The target was a DUF2958 domain-containing protein from Methylobacterium, possibly a single domain of it, with the sequence: MRGTLIYPHERKALEANGLTAVRRRQTDFAPVVRLWFQTSPLSWLLTHTLPENGDMAYGLAVQGGSEPSYELGYWSLAAFESFNQGDPRTGIISSSVFQVHAPLSSYIRALVRRRVWGY

The starting binder was a nanobody (VHH) with the sequence: EVQLVESGGGTVQPGGSLRLSCEVSGTSSSILSTGWDRQAPGKQRELVATIYTNGSTYYADSVKGRFAISRDKDKNTVYLEMNNLKPEDTAVYYCDVVRFSRRSLTYINSWGQGTQVTVSS

Computed backbone of the complex, before any changes:
């Protein structure tokens, strides 16, 4: 179990990817960190932050379970940090190091294939 | 918006049992948890029990071991089994649904109209 939701070295990797995105007009990075609810099949794979606003992280939100879906977008890192305020109704968001170094788009293709083909 | 209909309240003697029901409808797929709050006269509303999307549960210390929350297999009705009831359990019980916006990382509570539970000797 990790003691910090997003470690400083992960924050720096998100920022470095953000600078690369502007310089090379590329946004299809490997995820740096995964966040998820312990009590819901909802998770986020984050790749980079905006250079002008390092609180806003780009990534893929994935909802599993009986009504699977996904969404690309930007999310506030501070909002993730503040979510764990101890209200039992919401549960707890956790984080993990991302072990597989494939571009974000490969995860999207896998999700689309699973929904269409059932695997 | 969600629609919540509670039922099953009533009057019982100490040591008795009641089963509350909450039917949830009108929602998208954004529900994070469904549970029960209660409010006794002159007191603040408090969380009693909740059940999350993955089926795990939470109970307030005051009801742990006596109350059990569950969901039917269709997931449209949540139950609160209340056993070994005590006078201090007397309150209006409200069904409480938490919906979550994954875009803004915010949540919204919705409550029903409430059902009265009275425990008196």
């Amino acid at each position: 179990m990790r003691g910090t939701l997003i470690y400083p070295h992960e924050r720096k990797a998100l920022e470095a990817n953000g600078l690369t995105a502007v310089r090379r007009r590329q946004t299809d990075f490997a995820p740096v960190v995964r966040l998820w609810f312990q009590t819901s099949p909802l998770s986020w794979l984050l790749t980079h932050t905006l250079p002008e606003n390092g609180d806003m992280a780009y990534g893929l939100a994935v909802q599993g379970g009986s009504e699977p879906s996904y969404e690309l977008g930007y999310w506030s890192l501070a909002a993730f940090e503040s979510f764990n305020q101890g209200d039992p109704r919401t549960g707890i968001i956790s984080s993990s190091v991302f072990q597989v170094h494939a571009p974000l788009s490969s995860y999207i293709r896998a999700l689309v294939r699973r929904r269409v083909w059932g695997y | 918006e969600v629609q919540l209909v509670e039922s099953g309240g009533g009057t019982v003697q100490p040591g008795g049992s009641l089963r509350l029901s909450c039917e949830v409808s009108g929602t998208s797929s954004s529900i994070l948890s469904t549970g029960w709050d209660r409010q006794a006269p002159g007191k603040q509303r408090e969380l009693v029990a909740t059940i999350y999307t993955n089926g795990s549960t939470y109970y307030a210390d005051s009801v742990k071991g006596r109350f059990a929350i569950s969901r039917d297999k269709d997931k449209n009705t949540v139950y609160l089994e209340m056993n070994n009831l005590k006078p201090e359990d007397t309150a209006v019980y409200y069904c409480d649904v938490v919906r979550f916006s994954r875009r803004s990382l915010t949540y919204i509570n919705s409550w029903g109209q409430g059902t009265q539970v009275t425990v008196s000797s």

Residues are numbered sequentially along each chain, not by an antibody scheme. All structures and outcomes were computed rather than measured, with each substitution judged by how a predictive model scored the interface.

The site on the target had three parts. The Gln38 to Pro41 loop and the helical Pro88 and Arg89 faced mainly the binder's CDR2 and framework, with Arg89 forming salt bridges to binder Asp37 and Asp96. A hydrophobic surface, built from the target's strand residues Phe37, Leu42, Trp44 and Trp75 and helical Ala79, Phe80 and Phe83, received CDR3. Beside it, the target's Gln63, Ser69 and Glu71 formed a polar edge. The starting design served as the first running best.

## Mutant 1: Y52L

Y52L, in CDR2, ranked far worse than the starting design. Binder Tyr52 had rested against target Thr39 and Pro88 and hydrogen-bonded to the Pro88 backbone. Leucine offers neither a flat ring nor a hydroxyl, which may explain the loss, although the mutant could not be placed reliably on the target.

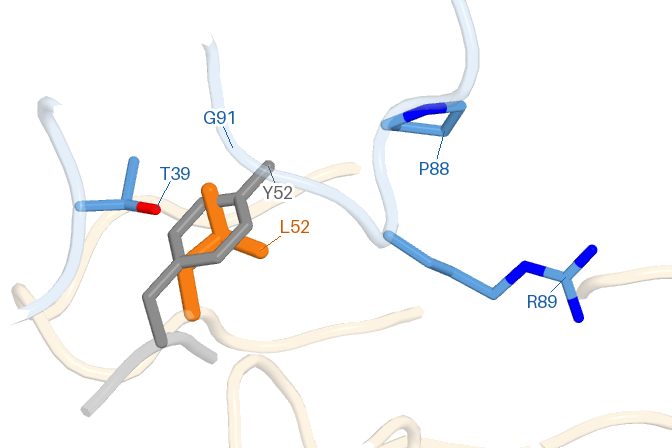
Y52L is shown near target Thr39, Pro88 and Arg89, with the old side chain gray, the new one orange and target residues blue. Throughout, dashed lines are the polar contacts of just the one model drawn; the text follows the consensus of the predictions, so the two can differ.

## Mutant 2: L32G+Y58E+R102I

L32G+Y58E+R102I, spanning all three CDRs, scored far below the running best. Binder Leu32 had contacted target Phe37 and Thr90, binder Tyr58 had lain against target Pro88, and binder Arg102 had bonded to the polar edge. Both packing and polar groups were removed, but no trustworthy complex emerged and no single substitution could be blamed.

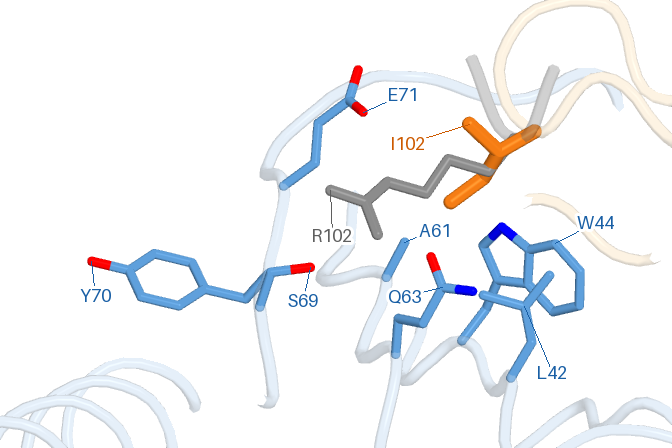
R102I is shown with target Trp44, Gln63, Ser69 and Glu71.

## Mutant 3: R103T

The CDR3 substitution R103T was predicted to be deleterious. Binder Arg103 had formed a salt bridge with target Glu71 and a backbone hydrogen bond to target Trp75. A short, neutral threonine cannot preserve the charge pair, a plausible cause that the uncertain placement of this mutant left unconfirmed.

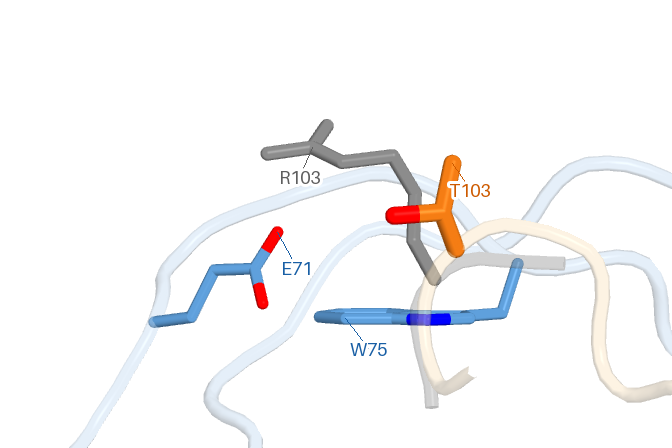
R103T is shown beside target Glu71 and Trp75.

## Mutant 4: Y52W

Y52W was greatly inferior by the score, and its binding geometry was unresolved. Tryptophan is aromatic, but it is bulkier than tyrosine and holds its hydrogen-bond donor elsewhere. An aromatic ring alone therefore seemed insufficient against target Thr39 and Pro88.

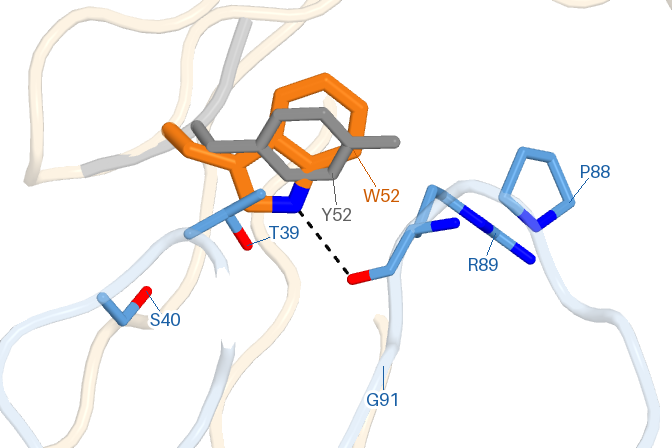
Y52W is shown with target Thr39, Ser40 and Pro88.

## Mutant 5: Y52S

Y52S also ranked far worse, again without a dependable model of the complex. Serine retains a hydroxyl but lacks the ring that had carried it to the backbone of target Pro88. Together, the three replacements suggested that this position needed both the shape and the reach of tyrosine.

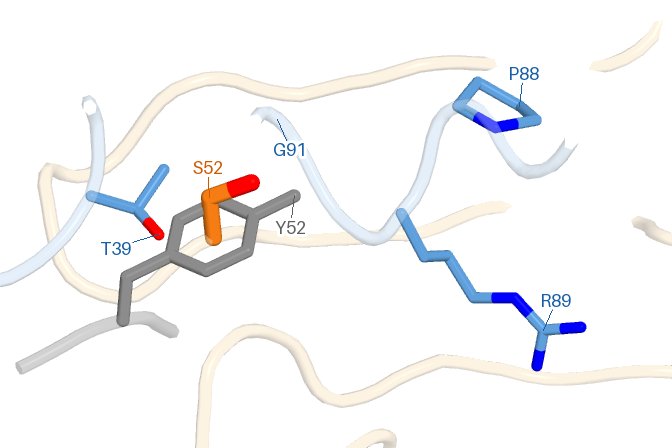
Y52S is shown with target Thr39, Pro88 and Gly91.

## Mutant 6: Y107K

Y107K, in CDR3, was predicted to be neutral and was not kept. Binder Tyr107 had contacted target Phe83 and Thr90 and hydrogen-bonded to target Asp87. Lysine stayed against Thr90 and formed a salt bridge with Asp87, which may have offset the lost aromatic packing.

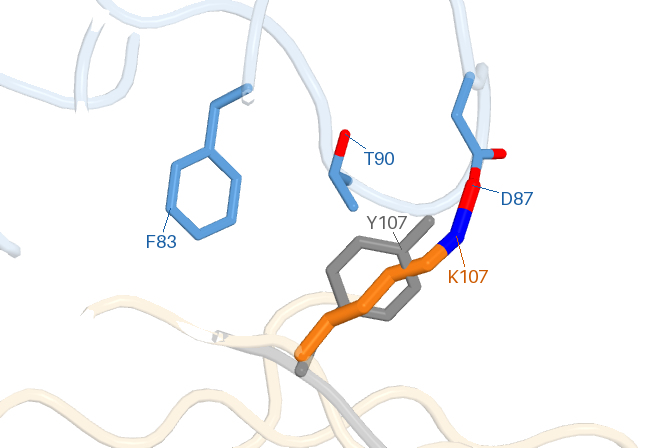
Y107K is shown near target Phe83, Asp87 and Thr90.

## Mutant 7: T53P

T53P, in CDR2, scored above the starting design and became the running best. Threonine had touched target Ser40 and Pro41, whereas proline touched only Ser40. Elsewhere, binder Ser33 gained packing against target Arg89, and binder Tyr107 lost its hydrogen bond to target Asp87. These contacts did not clearly explain the gain, though proline may have restrained the loop in a suitable shape.

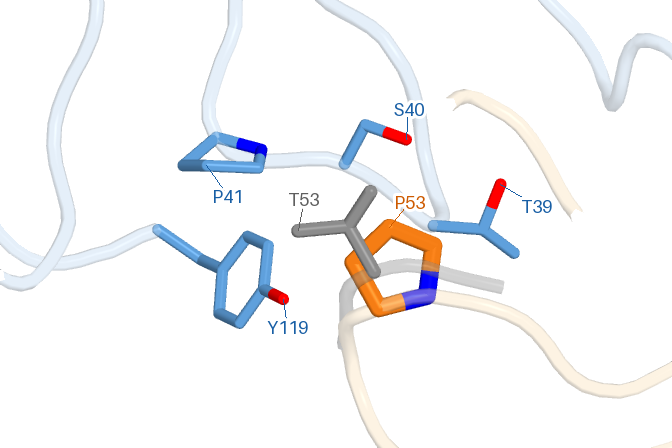
T53P is shown beside target Thr39, Ser40 and Pro41.

## Mutant 8: N54D

N54D ranked worse than the new running best. Like asparagine, aspartate at this CDR2 position lay against target Thr39 and shared a backbone hydrogen bond with it. Farther away, the backbone bond from binder Arg103 to target Trp75 disappeared. The unchanged local contacts gave no explanation, but a negative charge may have been costly beside this uncharged target loop.

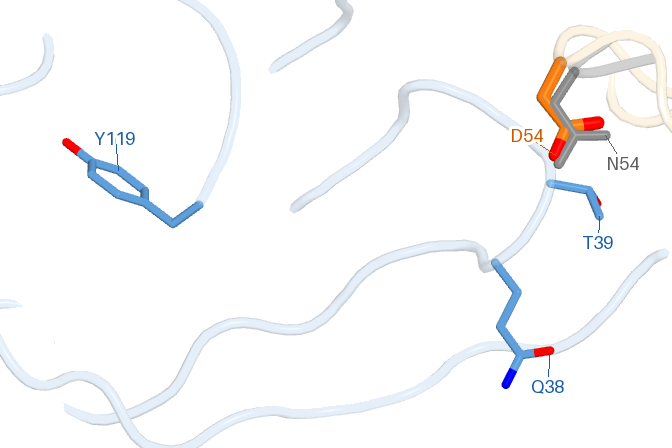
N54D is shown with target Gln38, Thr39 and Tyr119.

## Mutant 9: V98W

V98W, in CDR3, was inferior by the score. Valine had packed against target Arg89, and tryptophan reached target Thr90 as well. Binder Ile31 and Leu105 gained contacts with target Ser40 and Phe83, respectively, while binder Arg103 lost its backbone bond. The extra contacts brought no benefit, perhaps because the large ring crowded the salt-bridged Arg89.

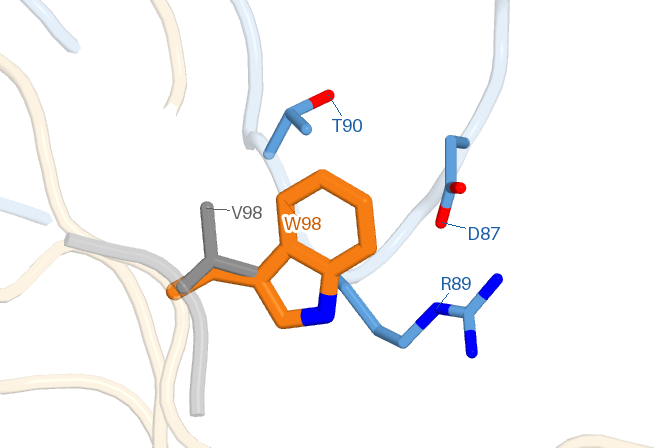
V98W is shown near target Asp87, Arg89 and Thr90.

## Mutant 10: L32F

The CDR1 mutant L32F scored below the running best. Phenylalanine kept leucine's contacts with target Phe37 and Thr90 and extended to Ser40, Arg89 and Gly91. However, the neighbouring binder Ser33 no longer packed against Arg89, suggesting that the added bulk disturbed the local fit.

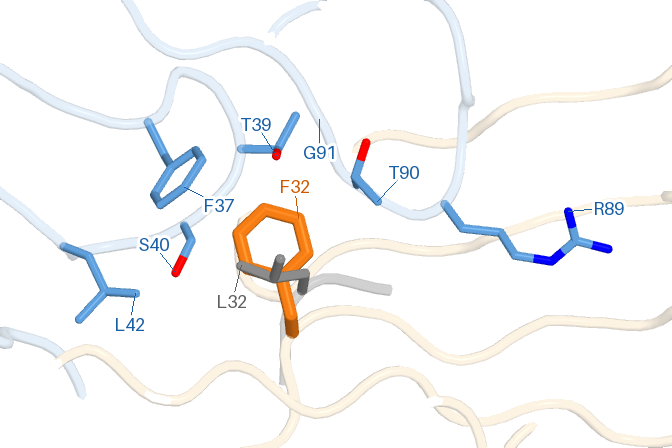
L32F is shown among target Phe37, Ser40, Arg89, Thr90 and Gly91.

## Mutant 11: V98S

V98S was predicted to be deleterious. Serine still touched target Arg89, but contacts shifted elsewhere. Binder Arg102 lost its bond to target Ser69, and binder Arg103 lost those to target Glu71 and Trp75, despite gains that included a restored bond from binder Tyr107 to target Asp87. Since larger and smaller replacements both ranked worse, a compact nonpolar side chain appeared to suit position 98.

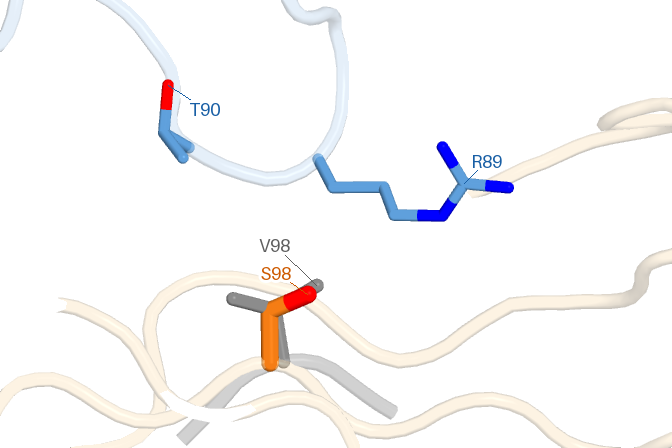
V98S is shown beside target Arg89 and Thr90.

## Mutant 12: R102L

R102L, in CDR3, ranked far worse than the running best. Arginine had supplied a hydrogen bond to target Ser69 and a salt bridge to target Glu71. Leucine lost both, kept the backbone bond to target Trp75 and settled against target Trp44. Binder Leu105 also reached target Phe83, and binder Arg103 lost its backbone bond. Nonpolar packing apparently could not replace bonding to the polar edge.

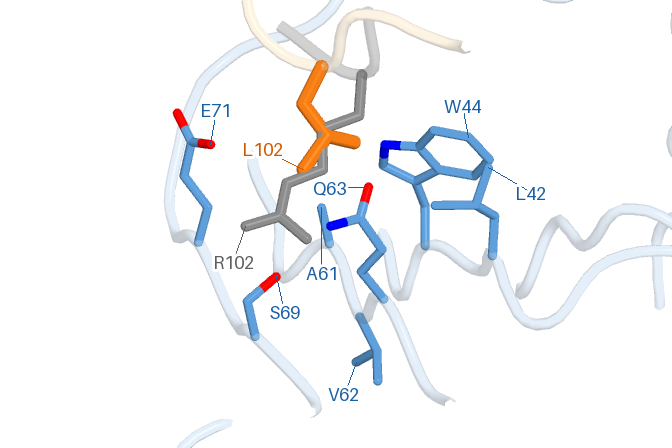
R102L is shown with target Trp44, Gln63, Ser69 and Glu71.

## Mutant 13: R102Y

R102Y likewise scored far below the running best. Tyrosine contacted target Leu42, Trp44 and Ala61 but bonded to neither Ser69 nor Glu71, and the changes elsewhere matched those of R102L. Even a broad ring with a hydroxyl seemed a poor substitute for arginine's flexible chain and charged, hydrogen-bonding tip.

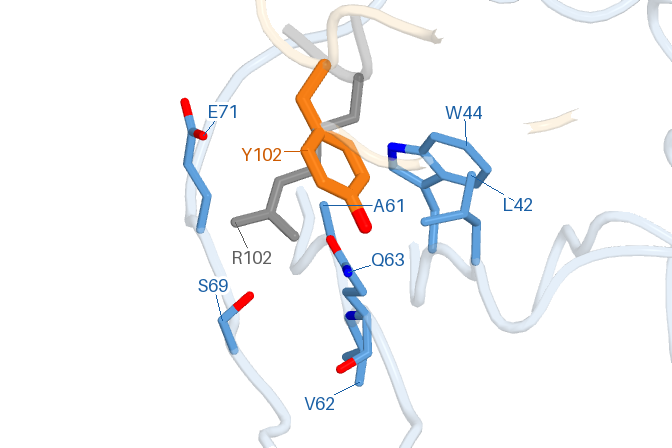
R102Y is shown with target Leu42, Trp44, Ala61, Ser69 and Glu71.

## Mutant 14: L32Q+F100L+L105F

L32Q+F100L+L105F was inferior to the running best by the score. In CDR1, Gln32 exchanged packing against target Phe37 and Thr90 for a hydrogen bond to target Ser40. In CDR3, Leu100 retained target Phe37 but lost Leu42, Trp44 and Phe83, whereas binder Phe105 added Phe83 to its position's contacts. Reduced coverage of the hydrophobic surface was a plausible cause, although the substitutions were not tested separately.

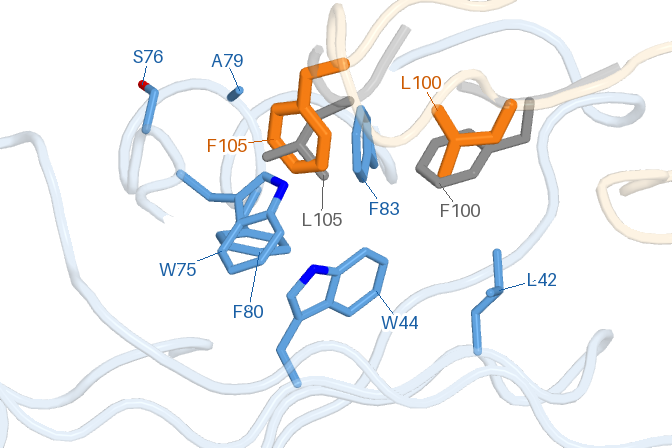
L105F and F100L are shown against target Leu42, Trp44, Trp75 and Phe83.

## Mutant 15: L105I

L105I ranked better and joined T53P in the running best. Isoleucine preserved this CDR3 position's contacts with target Trp44, Trp75, Ala79 and Phe80 and added Phe83, so its different branching may have fitted the aromatic surface more closely. Binder Arg103 lost its backbone bond to Trp75 here too, indicating that this loss alone was unlikely to explain the earlier declines.

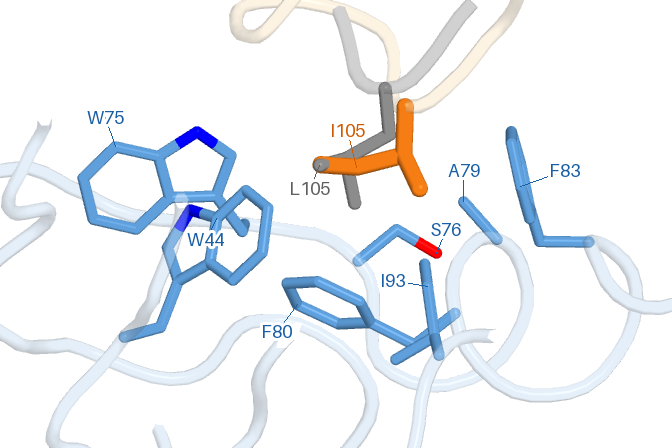
L105I is shown among target Trp44, Trp75, Ala79, Phe80 and Phe83.

## Mutant 16: S30Y+P53N+S104A

S30Y+P53N+S104A was superior by the score, and all three substitutions were carried forward with L105I. In CDR1, Ser30 had touched target Leu42 and hydrogen-bonded to target Gln63, whereas tyrosine packed across Ser40, Leu42 and Gln63. Binder Asn53 kept proline's contact with Ser40, and binder Ala104, like the serine before it, only grazed target Ala79.

Elsewhere, binder Arg102 gained contact with target Leu42 but lost its salt bridge to target Glu71, and binder Ser33 lost its packing against target Arg89. The broader tyrosine surface may have helped, but the gain could not be assigned to any one substitution.

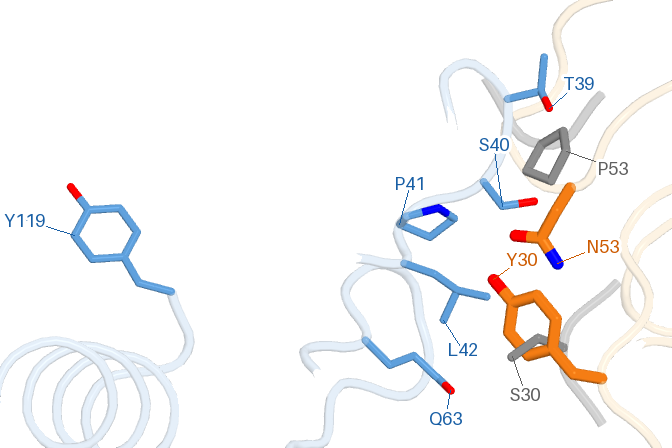
S30Y and P53N are shown near target Ser40, Pro41, Leu42 and Gln63.

## Mutant 17: N54L

N54L scored about level with the running best and was not adopted. Leucine gave up asparagine's hydrogen bond to the backbone of target Gln38, kept the interactions with Thr39 and extended to Ser40 and Pro41. Binder Asn53 also gained a backbone bond to target Thr39, and binder Ile105 regained a variable contact with target Phe83. These additions may have balanced the lost bond, and the tolerance of leucine was consistent with charge being the difficulty in N54D.

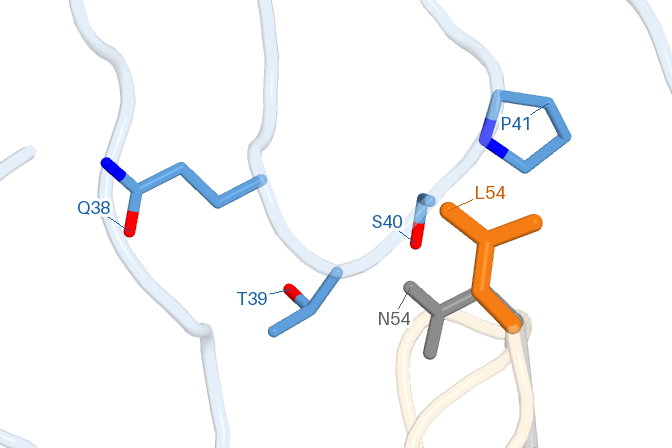
N54L is shown beside target Gln38, Thr39, Ser40 and Pro41.

## The final design and the target's preferences

The best design overall was mutant 16, which carried S30Y+T53N+S104A+L105I relative to the start. It ranked far better than the starting design, and its interface was predicted with confidence.

Its sequence was: EVQLVESGGGTVQPGGSLRLSCEVSGTSSYILSTGWDRQAPGKQRELVATIYNNGSTYYADSVKGRFAISRDKDKNTVYLEMNNLKPEDTAVYYCDVVRFSRRAITYINSWGQGTQVTVSS

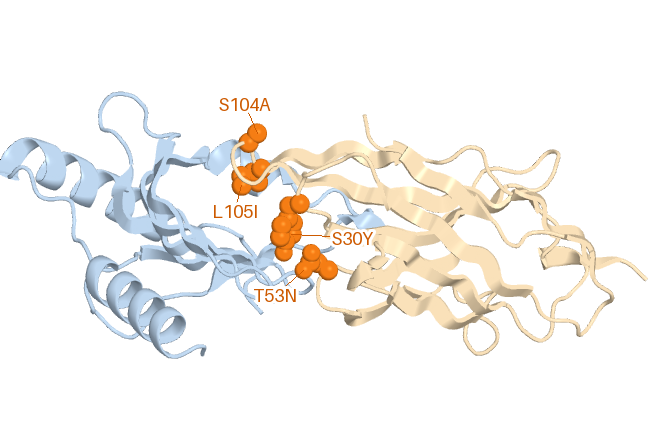
The final complex is shown with the target pale blue, the binder pale orange and the side chains that differ from the start as orange spheres.

Around target Pro88 and Arg89, the predictions favored tyrosine at binder position 52 and a compact valine at 98. Binder Asp37 and Asp96 paired with Arg89 in both the starting and final designs, although neither was varied. Over the target's hydrophobic surface, the favored binder presented Leu32, Phe100 and Ile105, with the preference for isoleucine shown by a single substitution and the case for Phe100 resting mainly on its contacts.

At the polar edge, the predictions favored binder Arg102, which still hydrogen-bonded to target Gln63 in the final design even without its salt bridge. Arginine was also preferred to threonine at binder position 103, although its initial contacts did not persist. Binder Tyr30, Asn53 and Ala104 were supported as a set, while Leu54 and Lys107 were tolerated.

The predictions argued against replacing binder Tyr52, trading Arg102 for hydrophobic or aromatic packing, placing aspartate at 54 or serine at 98, and adding bulk at 32 or 98. Matching the size and polarity of each side chain to its part of the target appeared to matter more than adding contacts.